Q: How does this starting nanobody sit on its target, VP5?

Target sequence: MMFNIYAVRDVKVGFQSITIQPNDPVAARSFESTVINSDSVLFTHAEDFSLYRLGTWDSDTGHIIPEEMPVLILEARSCLQGGKKHV

Starting nanobody: QVKLEESGGGLVQAGRSLRLSCAASEHNFDDYDVGWFRQAPGKERESVAVINVGVGITSYADSVKGRFTISRDNAKKTLYLQMNSLKPEDTAVYYCAAKFPFLPSFGSWGQGTQVTVSS

Structure prediction before any mutation:
Amino acid sequence: MMFNIYAVRDVKVGFQSITIQPNDPVAARSFESTVINSDSVLFTHAEDFSLYRLGTWDSDTGHIIPEEMPVLILEARSCLQGGKKHV
Amino acid sequence: QVKLEESGGGLVQAGRSLRLSCAASEHNFDDYDVGWFRQAPGKERESVAVINVGVGITSYADSVKGRFTISRDNAKKTLYLQMNSLKPEDTAVYYCAAKFPFLPSFGSWGQGTQVTVSS
Repeated sequence: MMFNIYAVRDVKVGFQSITIQPNDPVAARSFESTVINSDSVLFTHAEDFSLYRLGTWDSDTGHIIPEEMPVLILEARSCLQGGKKHV
Repeated sequence: QVKLEESGGGLVQAGRSLRLSCAASEHNFDDYDVGWFRQAPGKERESVAVINVGVGITSYADSVKGRFTISRDNAKKTLYLQMNSLKPEDTAVYYCAAKFPFLPSFGSWGQGTQVTVSS
């Protein structure tokens, strides 16, 4: 089964929090939820963090196909700019 | 913060089974990675089983593979741990836990439920 590989980039540290997700829309929604709803540096220092796709992974064969360059999917600060209302 | 409450613990003879349940309080339960952890007396808390959200991939500690099964029911907002072929070394307090997928560690924990396996 094919999955995408993601990481969170911290401009001060580098790439971290590597994980797999089924596709970009699901990964973006999950990252946005993490930024908005967690008590973490992704919320308090959102300007430092972004979500990147690194490549694909086939869970049946173990084959990994990296992107030529990491692909920016979503910036954490953009998750906070979109007219947030109280829950 | 999601609130988590474990149930189903107790005293059981070796070789028997128990099923643990964890009720979650949040309608956004589907957004969390969820898992079971345990802590035996005098030992550090260890991961037992985890479900990653989105992909649904499960992972297990080597010591429980083939004996324990983690599952989740998003409609009931409930996490389960089926524990078969229990051994005395499975004696511990079992915790359910939740985290957002892009954070490195679990941040929401239940109170724990005691499982005691007698020989």

A: All structures and binding effects described here are predictions, not measurements. Numbering runs sequentially along each chain, without an antibody scheme.

In the binder's CDR2 loop, Val55 rests against the target's Phe3, Ile20 and Gln21, and Ile57 against the target's Phe3 and Trp57. In CDR3, Phe100 lies over target residues Ser33, Thr34, Asn37 and Ser38, while Leu103 meets the target's Thr34, Ser40 and Leu42. The binder's Phe102 spans the target's strand residues Val8, Thr19 and Leu51 and helical residues Ser30, Phe31 and Thr34.

Q: Taking the best design so far as the parent sequence in each trial, what does the binder mutation L103M do?

A: It is expected to leave affinity about the same. Methionine keeps leucine's contacts with the target's Thr34 and Ser40 and trades Leu42 for Ser38. One nonpolar side chain seems able to stand in for another of similar size, but the parent sequence keeps leucine.

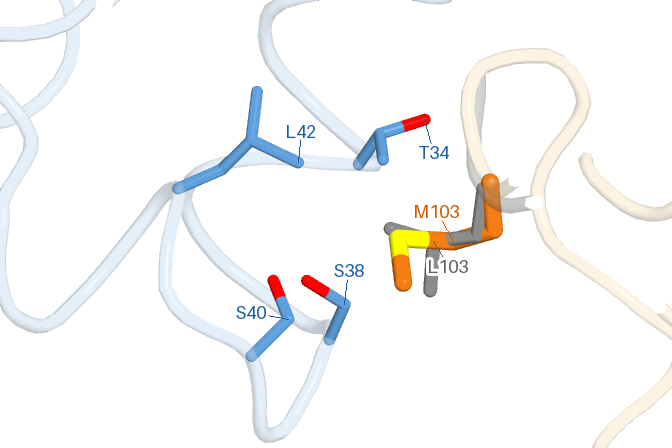
L103M is shown with the old side chain in gray, the new one in orange, and target residues Thr34, Ser38, Ser40 and Leu42 in blue. Only one of the repeated predictions is pictured each time, with dashes for its possible hydrogen bonds; the text goes by what most predictions agree on, which may be fewer bonds.

Q: What about F100N?

A: This mutation is expected to reduce affinity and is dropped. Phenylalanine covers the target's Ser33, Thr34, Asn37 and Ser38, whereas asparagine cannot be placed reliably. The shorter side chain may cover too little of that surface.

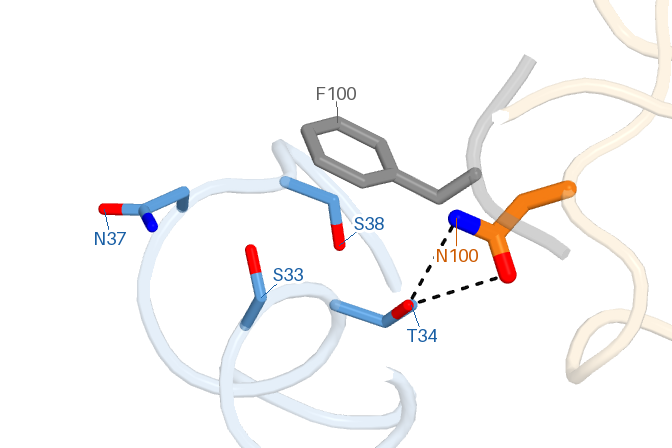
F100N is shown with target residues Ser33, Thr34, Asn37 and Ser38.

Q: How does L103F fare?

A: Reduced affinity is expected, so leucine stays. The phenylalanine's position is uncertain, leaving no new contacts to compare. A rigid ring may fit poorly where leucine meets the target's Thr34, Ser40 and Leu42, even though both side chains are hydrophobic.

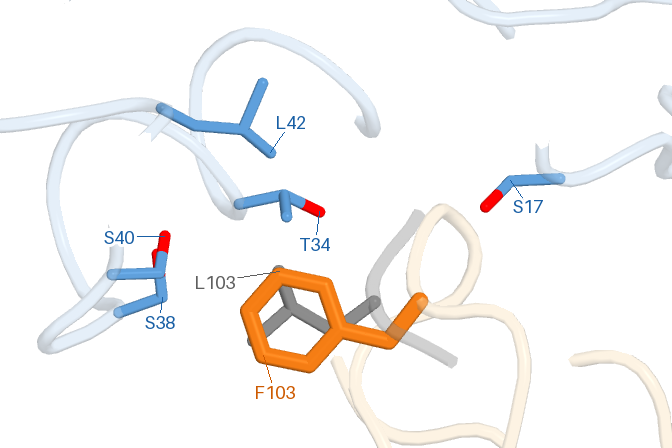
L103F appears beside target residues Ser17, Thr34, Ser38, Ser40 and Leu42.

Q: And F100Y?

A: Predicted affinity is essentially unchanged, and the parent sequence retains Phe100. Tyrosine still lies against the target's Thr34, Asn37 and Ser38, though no longer Ser33. The shared aromatic ring probably does similar work, with no evident benefit from the added hydroxyl.

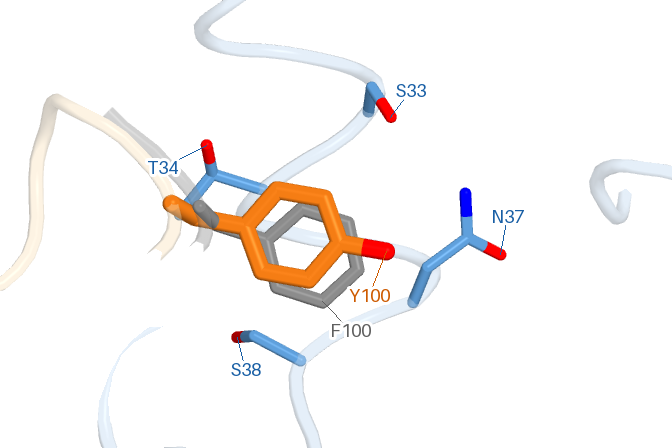
Target residues Ser33, Thr34, Asn37 and Ser38 are drawn around F100Y.

Q: What happens with F102L?

A: It is expected to reduce affinity sharply and is not kept. The phenylalanine contacts the target's Val8, Thr19, Ser30, Phe31, Thr34 and Leu51, and no dependable arrangement emerges for leucine. A smaller, branched side chain probably cannot fill this substantially hydrophobic site as the broad ring does.

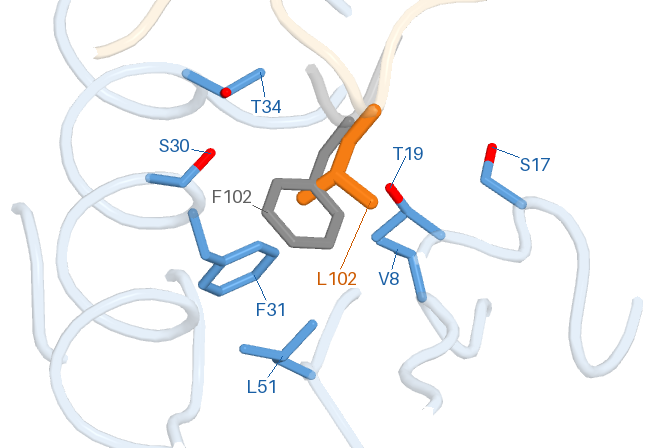
F102L is shown among target residues Val8, Ser17, Thr19, Ser30, Phe31, Thr34 and Leu51.

Q: Over in CDR2, what does I57A do?

A: The expected effect is reduced affinity, so Ile57 remains. Isoleucine leans on the target's aromatic Phe3 and Trp57. Alanine's placement is unresolved, but cutting back to a methyl group plausibly gives up nonpolar contact with those rings.

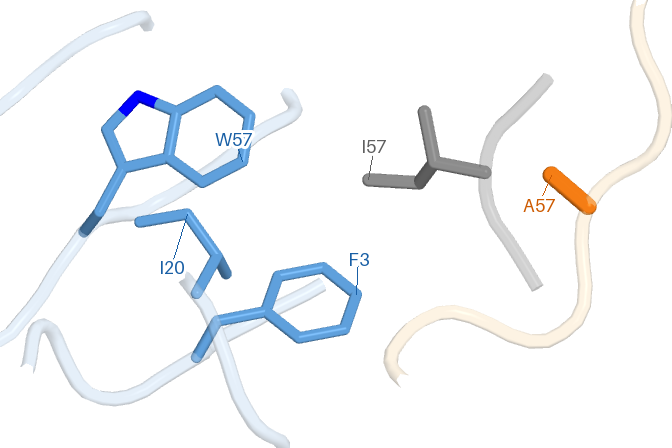
I57A appears with target residues Phe3, Ile20 and Trp57.

Q: What is the prediction for F100D?

A: Aspartate is expected to reduce affinity and is set aside. It has no reliable modelled position on the target patch around Thr34 and Asn37 that phenylalanine covers. Like asparagine, it may be too short, and its charge could be costly to shield from water.

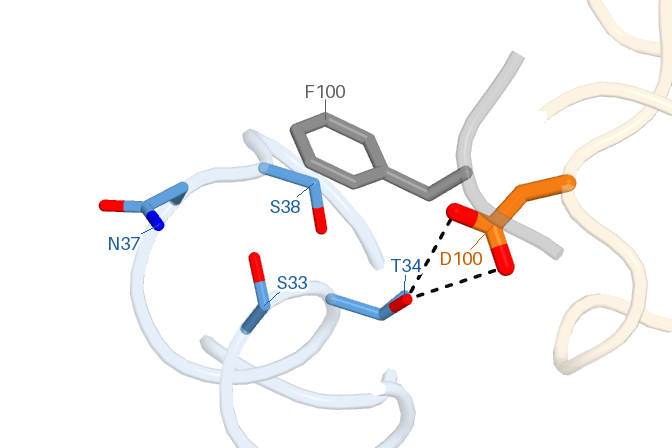
F100D is drawn beside target residues Ser33, Thr34, Asn37 and Ser38.

Q: How about V55T?

A: This mutation is expected to enhance affinity, and it joins the parent sequence. Threonine touches the same target residues as valine, Phe3, Ile20 and Gln21, so the contacts do not explain the gain. It preserves the compact branched shape while replacing a methyl with a hydroxyl, which might better suit the partly polar surroundings.

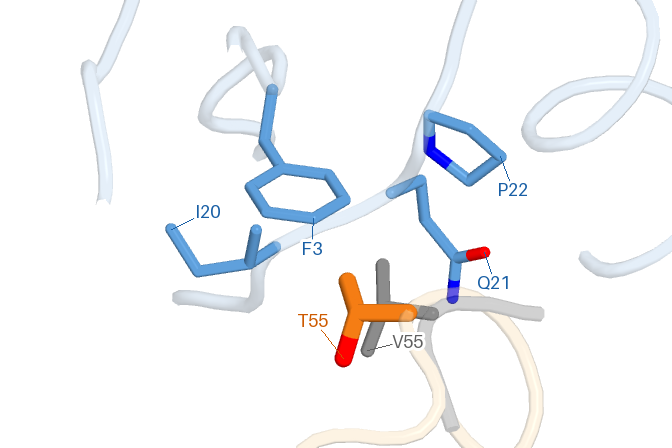
V55T is shown with target residues Phe3, Ile20, Gln21 and Pro22.

Q: With Thr55 in place, what does L103K do?

A: Lysine is expected to reduce affinity, so it is not adopted. In the current parent sequence, leucine contacts the target's Thr34 and Ser40, while lysine keeps only Thr34. It appears to sacrifice packing and bring in a charge that finds no partner.

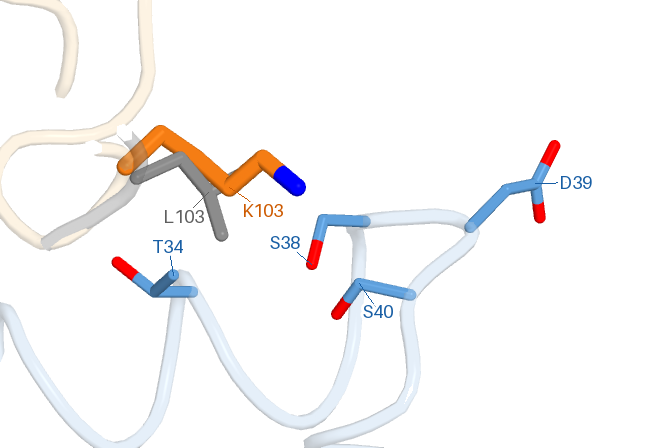
L103K appears alongside target residues Thr34, Ser38, Asp39 and Ser40.

Q: And L103G?

A: Affinity is expected to fall, and leucine again stays. Glycine loses the contact with the target's Ser40 and only grazes Thr34. Removing the side chain probably costs useful packing and may also loosen CDR3.

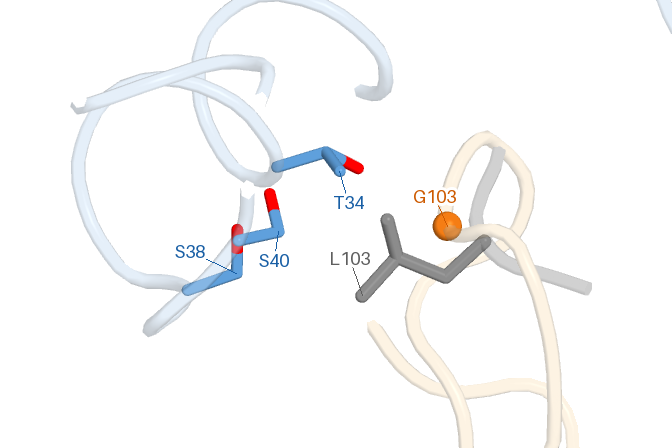
L103G is drawn with target residues Thr34, Ser38 and Ser40.

Q: What comes of G54N?

A: Enhanced affinity is expected, and Asn54 is carried forward with Thr55. Glycine merely brushes the target's Gln21 and Pro22. Asparagine settles against both, reaches Val26, and hydrogen-bonds to the target's Gln21 and Ser30. Its amide can donate and accept hydrogen bonds, which seems to suit this previously underused spot.

Other contacts may contribute too: the binder's Asn52 gains a hydrogen bond to the backbone of target Ile20, and its Phe102 now touches target Gln21.

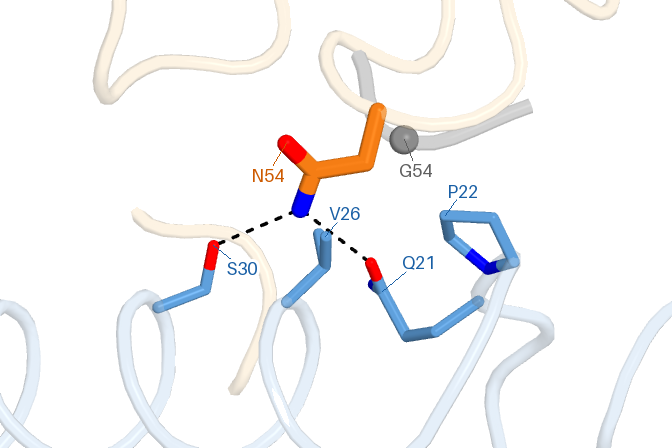
G54N is shown among target residues Gln21, Pro22, Val26 and Ser30.

Q: On that background, what does F100R do?

A: It is expected to enhance affinity and becomes part of the parent sequence. Arginine keeps phenylalanine's contacts with the target's Thr34 and Asn37, gives up Ser38, and hydrogen-bonds to Ser33. Its long stem plausibly replaces the ring's packing while its tip engages the polar helix surface.

The surrounding interface also shifts. The binder's Pro101 gains contact with target Ser30 and a backbone hydrogen bond to target Thr34, and Thr55 reaches target Pro22. Meanwhile, the binder's Asp31 loses its hydrogen bond to target Ser33, Phe102 leaves target Thr34, and Leu103 leaves target Ser40. The benefit may reflect this whole rearrangement.

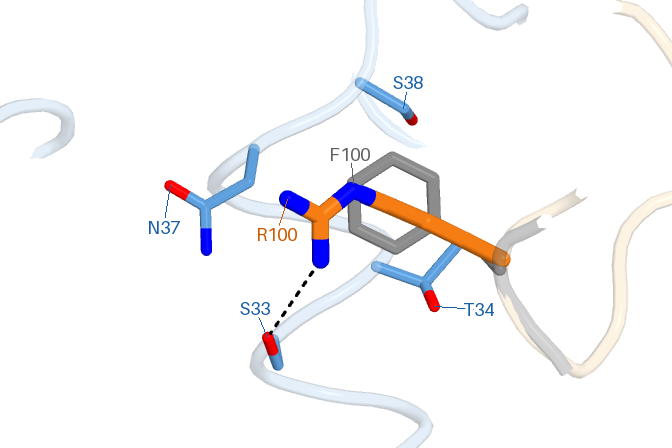
F100R appears with target residues Ser33, Thr34, Asn37 and Ser38.

Q: How does L103Y compare with that parent sequence?

A: Tyrosine is expected to reduce affinity and is left out. Leucine now touches the target's Thr34 and Leu42. Tyrosine retains both and adds packing and hydrogen bonds with Ser38 and Ser40, so the contacts alone do not account for the result. As with phenylalanine here, accommodating a bulky ring may carry a cost.

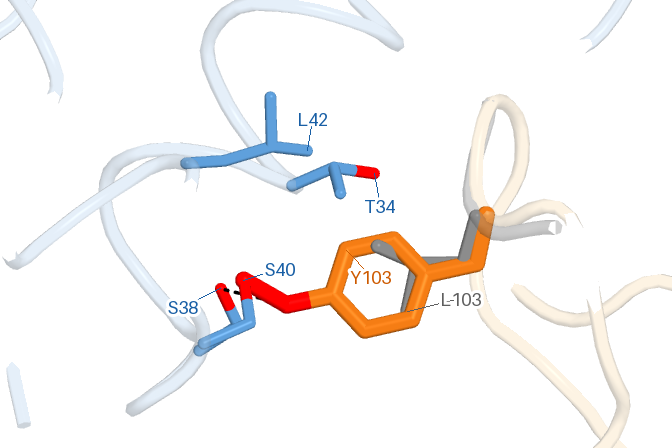
Target residues Thr34, Ser38, Ser40 and Leu42 are drawn around L103Y.

Q: What about T55Q?

A: A large reduction in affinity is expected, so Thr55 stays. Threonine nestles against the target's Phe3, Ile20, Gln21 and Pro22, but glutamine retains only Phe3. The binder's Asn52 also loses its hydrogen bond to the backbone of target Ile20, suggesting that the longer side chain disturbs how CDR2 sits.

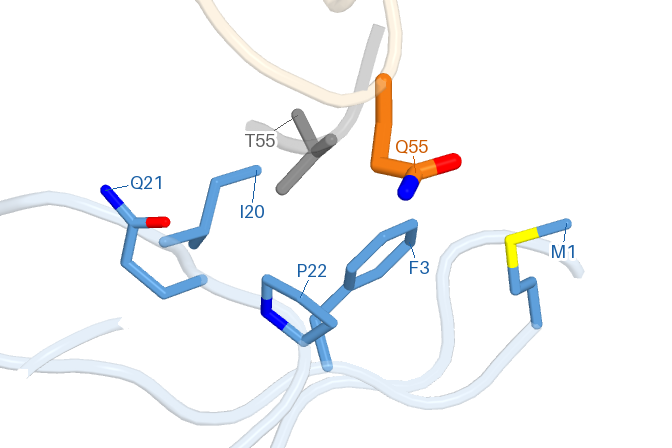
T55Q is shown with target residues Met1, Phe3, Ile20, Gln21 and Pro22.

Q: What is the effect of R100L?

A: It is expected to reduce affinity, and arginine is retained. Leucine preserves packing against the target's Thr34 and Asn37, but its side chain cannot hydrogen-bond to Ser33. The binder's Leu103 also loses contact with target Leu42. Nonpolar contact seems to supply only part of what arginine offers.

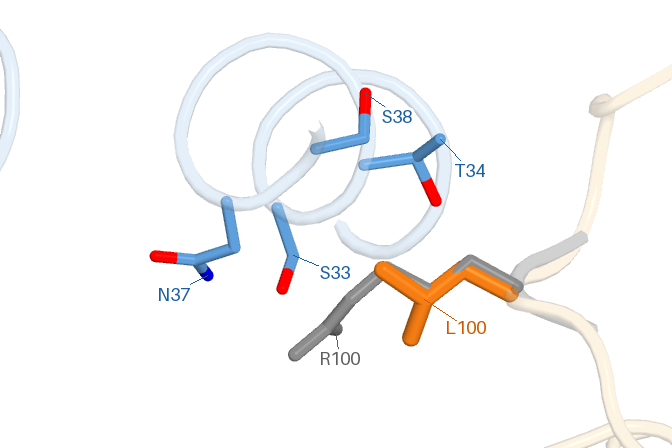
R100L appears beside target residues Ser33, Thr34, Asn37 and Ser38.

Q: And the trial with T55F?

A: Phenylalanine is expected to reduce affinity greatly and is discarded. How it would sit is unclear. Together with the glutamine result, this suggests that threonine's niche by the target's Phe3, Ile20, Gln21 and Pro22 has little room for a larger side chain, polar or not.

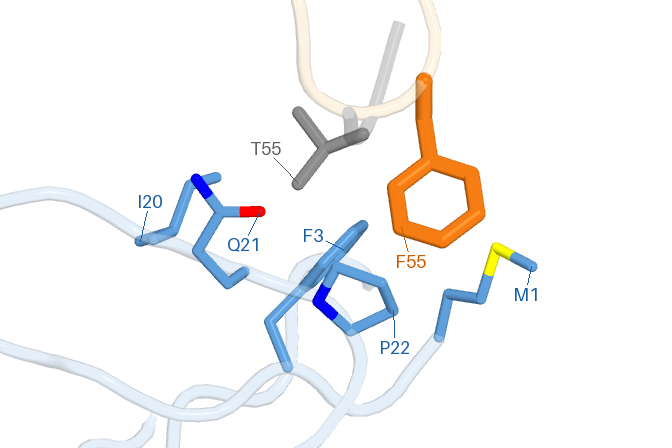
T55F is drawn among target residues Met1, Phe3, Ile20, Gln21 and Pro22.

Q: How does R100N turn out?

A: Markedly reduced affinity is expected, leaving Arg100 in place. Asparagine touches only the target's Thr34, losing arginine's Ser33 hydrogen bond and Asn37 contact. The binder's Pro101 also loses its contact with target Ser30 and its backbone hydrogen bond to target Thr34. Polarity without reach appears insufficient, consistent with F100N and F100D.

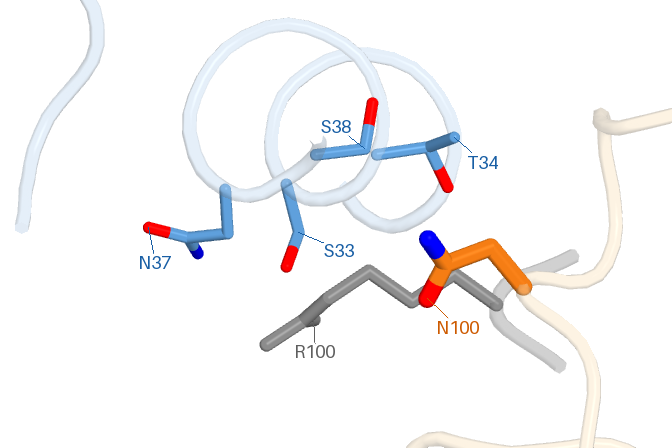
R100N is shown alongside target residues Ser33, Thr34, Asn37 and Ser38.

Q: What does F102L do in the current parent sequence?

A: Once again it is expected to reduce affinity steeply, so Phe102 stays. Leucine holds on to the target's Ser30, Phe31 and Leu51 but loses the ring's contacts with Val8, Thr19, Gln21 and Ala27. A large predicted loss in both backgrounds supports the idea that the ring's breadth is needed to bridge helix and strands.

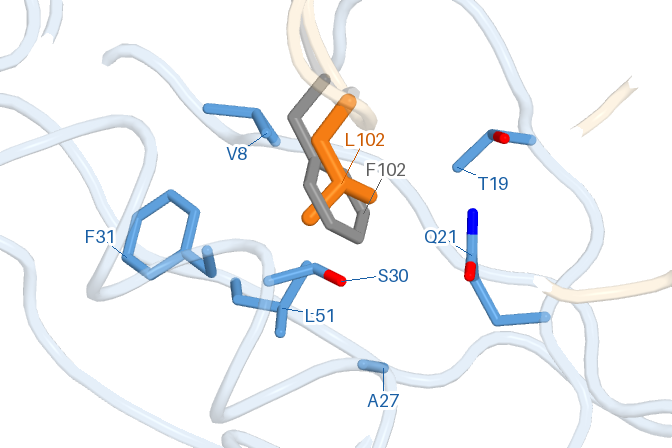
F102L appears with target residues Val8, Thr19, Gln21, Ala27, Ser30, Phe31 and Leu51.

Q: What about D31Y, in the binder's CDR1?

A: This mutation is expected to reduce affinity and is not carried forward. Aspartate by now only skims the target's Ser33, and tyrosine makes no consistent contact with the target. So small a change in contacts leaves the loss largely unexplained.

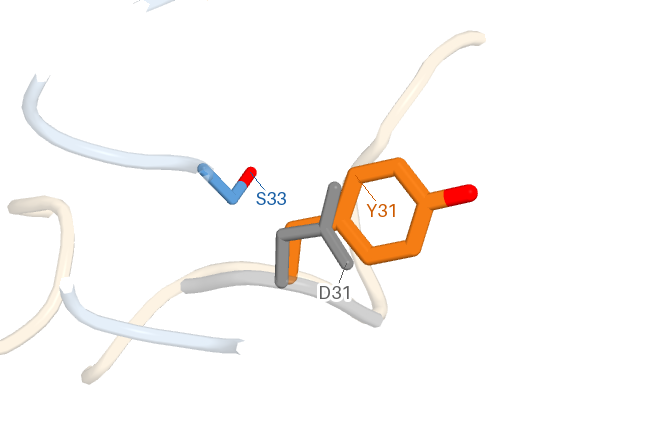
D31Y is shown with target residue Ser33.

Q: Which design is best overall?

A: It is the one combining G54N, V55T and F100R. It is expected to have much higher affinity than the starting nanobody, and its interface is predicted with confidence.

Final sequence: QVKLEESGGGLVQAGRSLRLSCAASEHNFDDYDVGWFRQAPGKERESVAVINVNTGITSYADSVKGRFTISRDNAKKTLYLQMNSLKPEDTAVYYCAAKRPFLPSFGSWGQGTQVTVSS

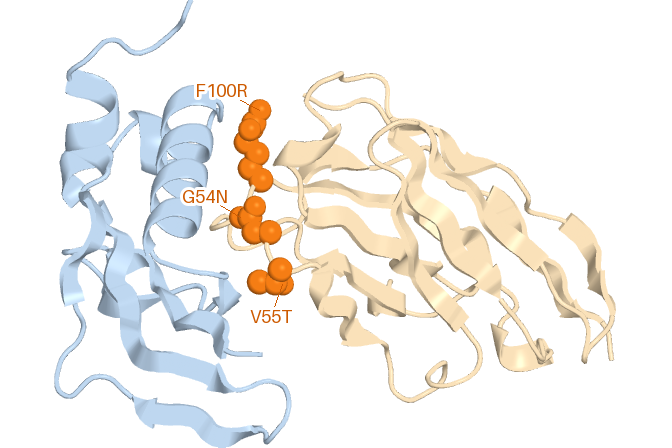
The whole final complex shows the target in pale blue and the binder in pale orange, with side chains that differ from the start as orange spheres.

Q: What does this target want from a binder?

A: The predictions favor an interface carried by CDR2 and CDR3. In CDR2, they favor asparagine at 54 for hydrogen bonds to the target's Gln21 and Ser30, compact threonine at 55, and hydrophobic isoleucine at 57 against the target's Phe3 and Trp57. In CDR3, they favor a long hydrogen-bond donor, arginine, at 100, an aromatic ring at 102 between the target's helix and strands, and a medium-sized nonpolar residue, leucine or methionine, at 103. The binder's Asn52 and Pro101 add modelled hydrogen bonds, though neither position is varied.

The largest predicted penalties come from enlarging residue 55, replacing Phe102 with leucine, or shortening Arg100 to asparagine. The predictions also argue against alanine at 57, aspartate or leucine at 100, tyrosine at binder position 31, and aromatic rings, lysine or glycine at 103. Overall, they favor side chains whose size and shape suit each site, since extra contacts alone do not guarantee higher expected affinity.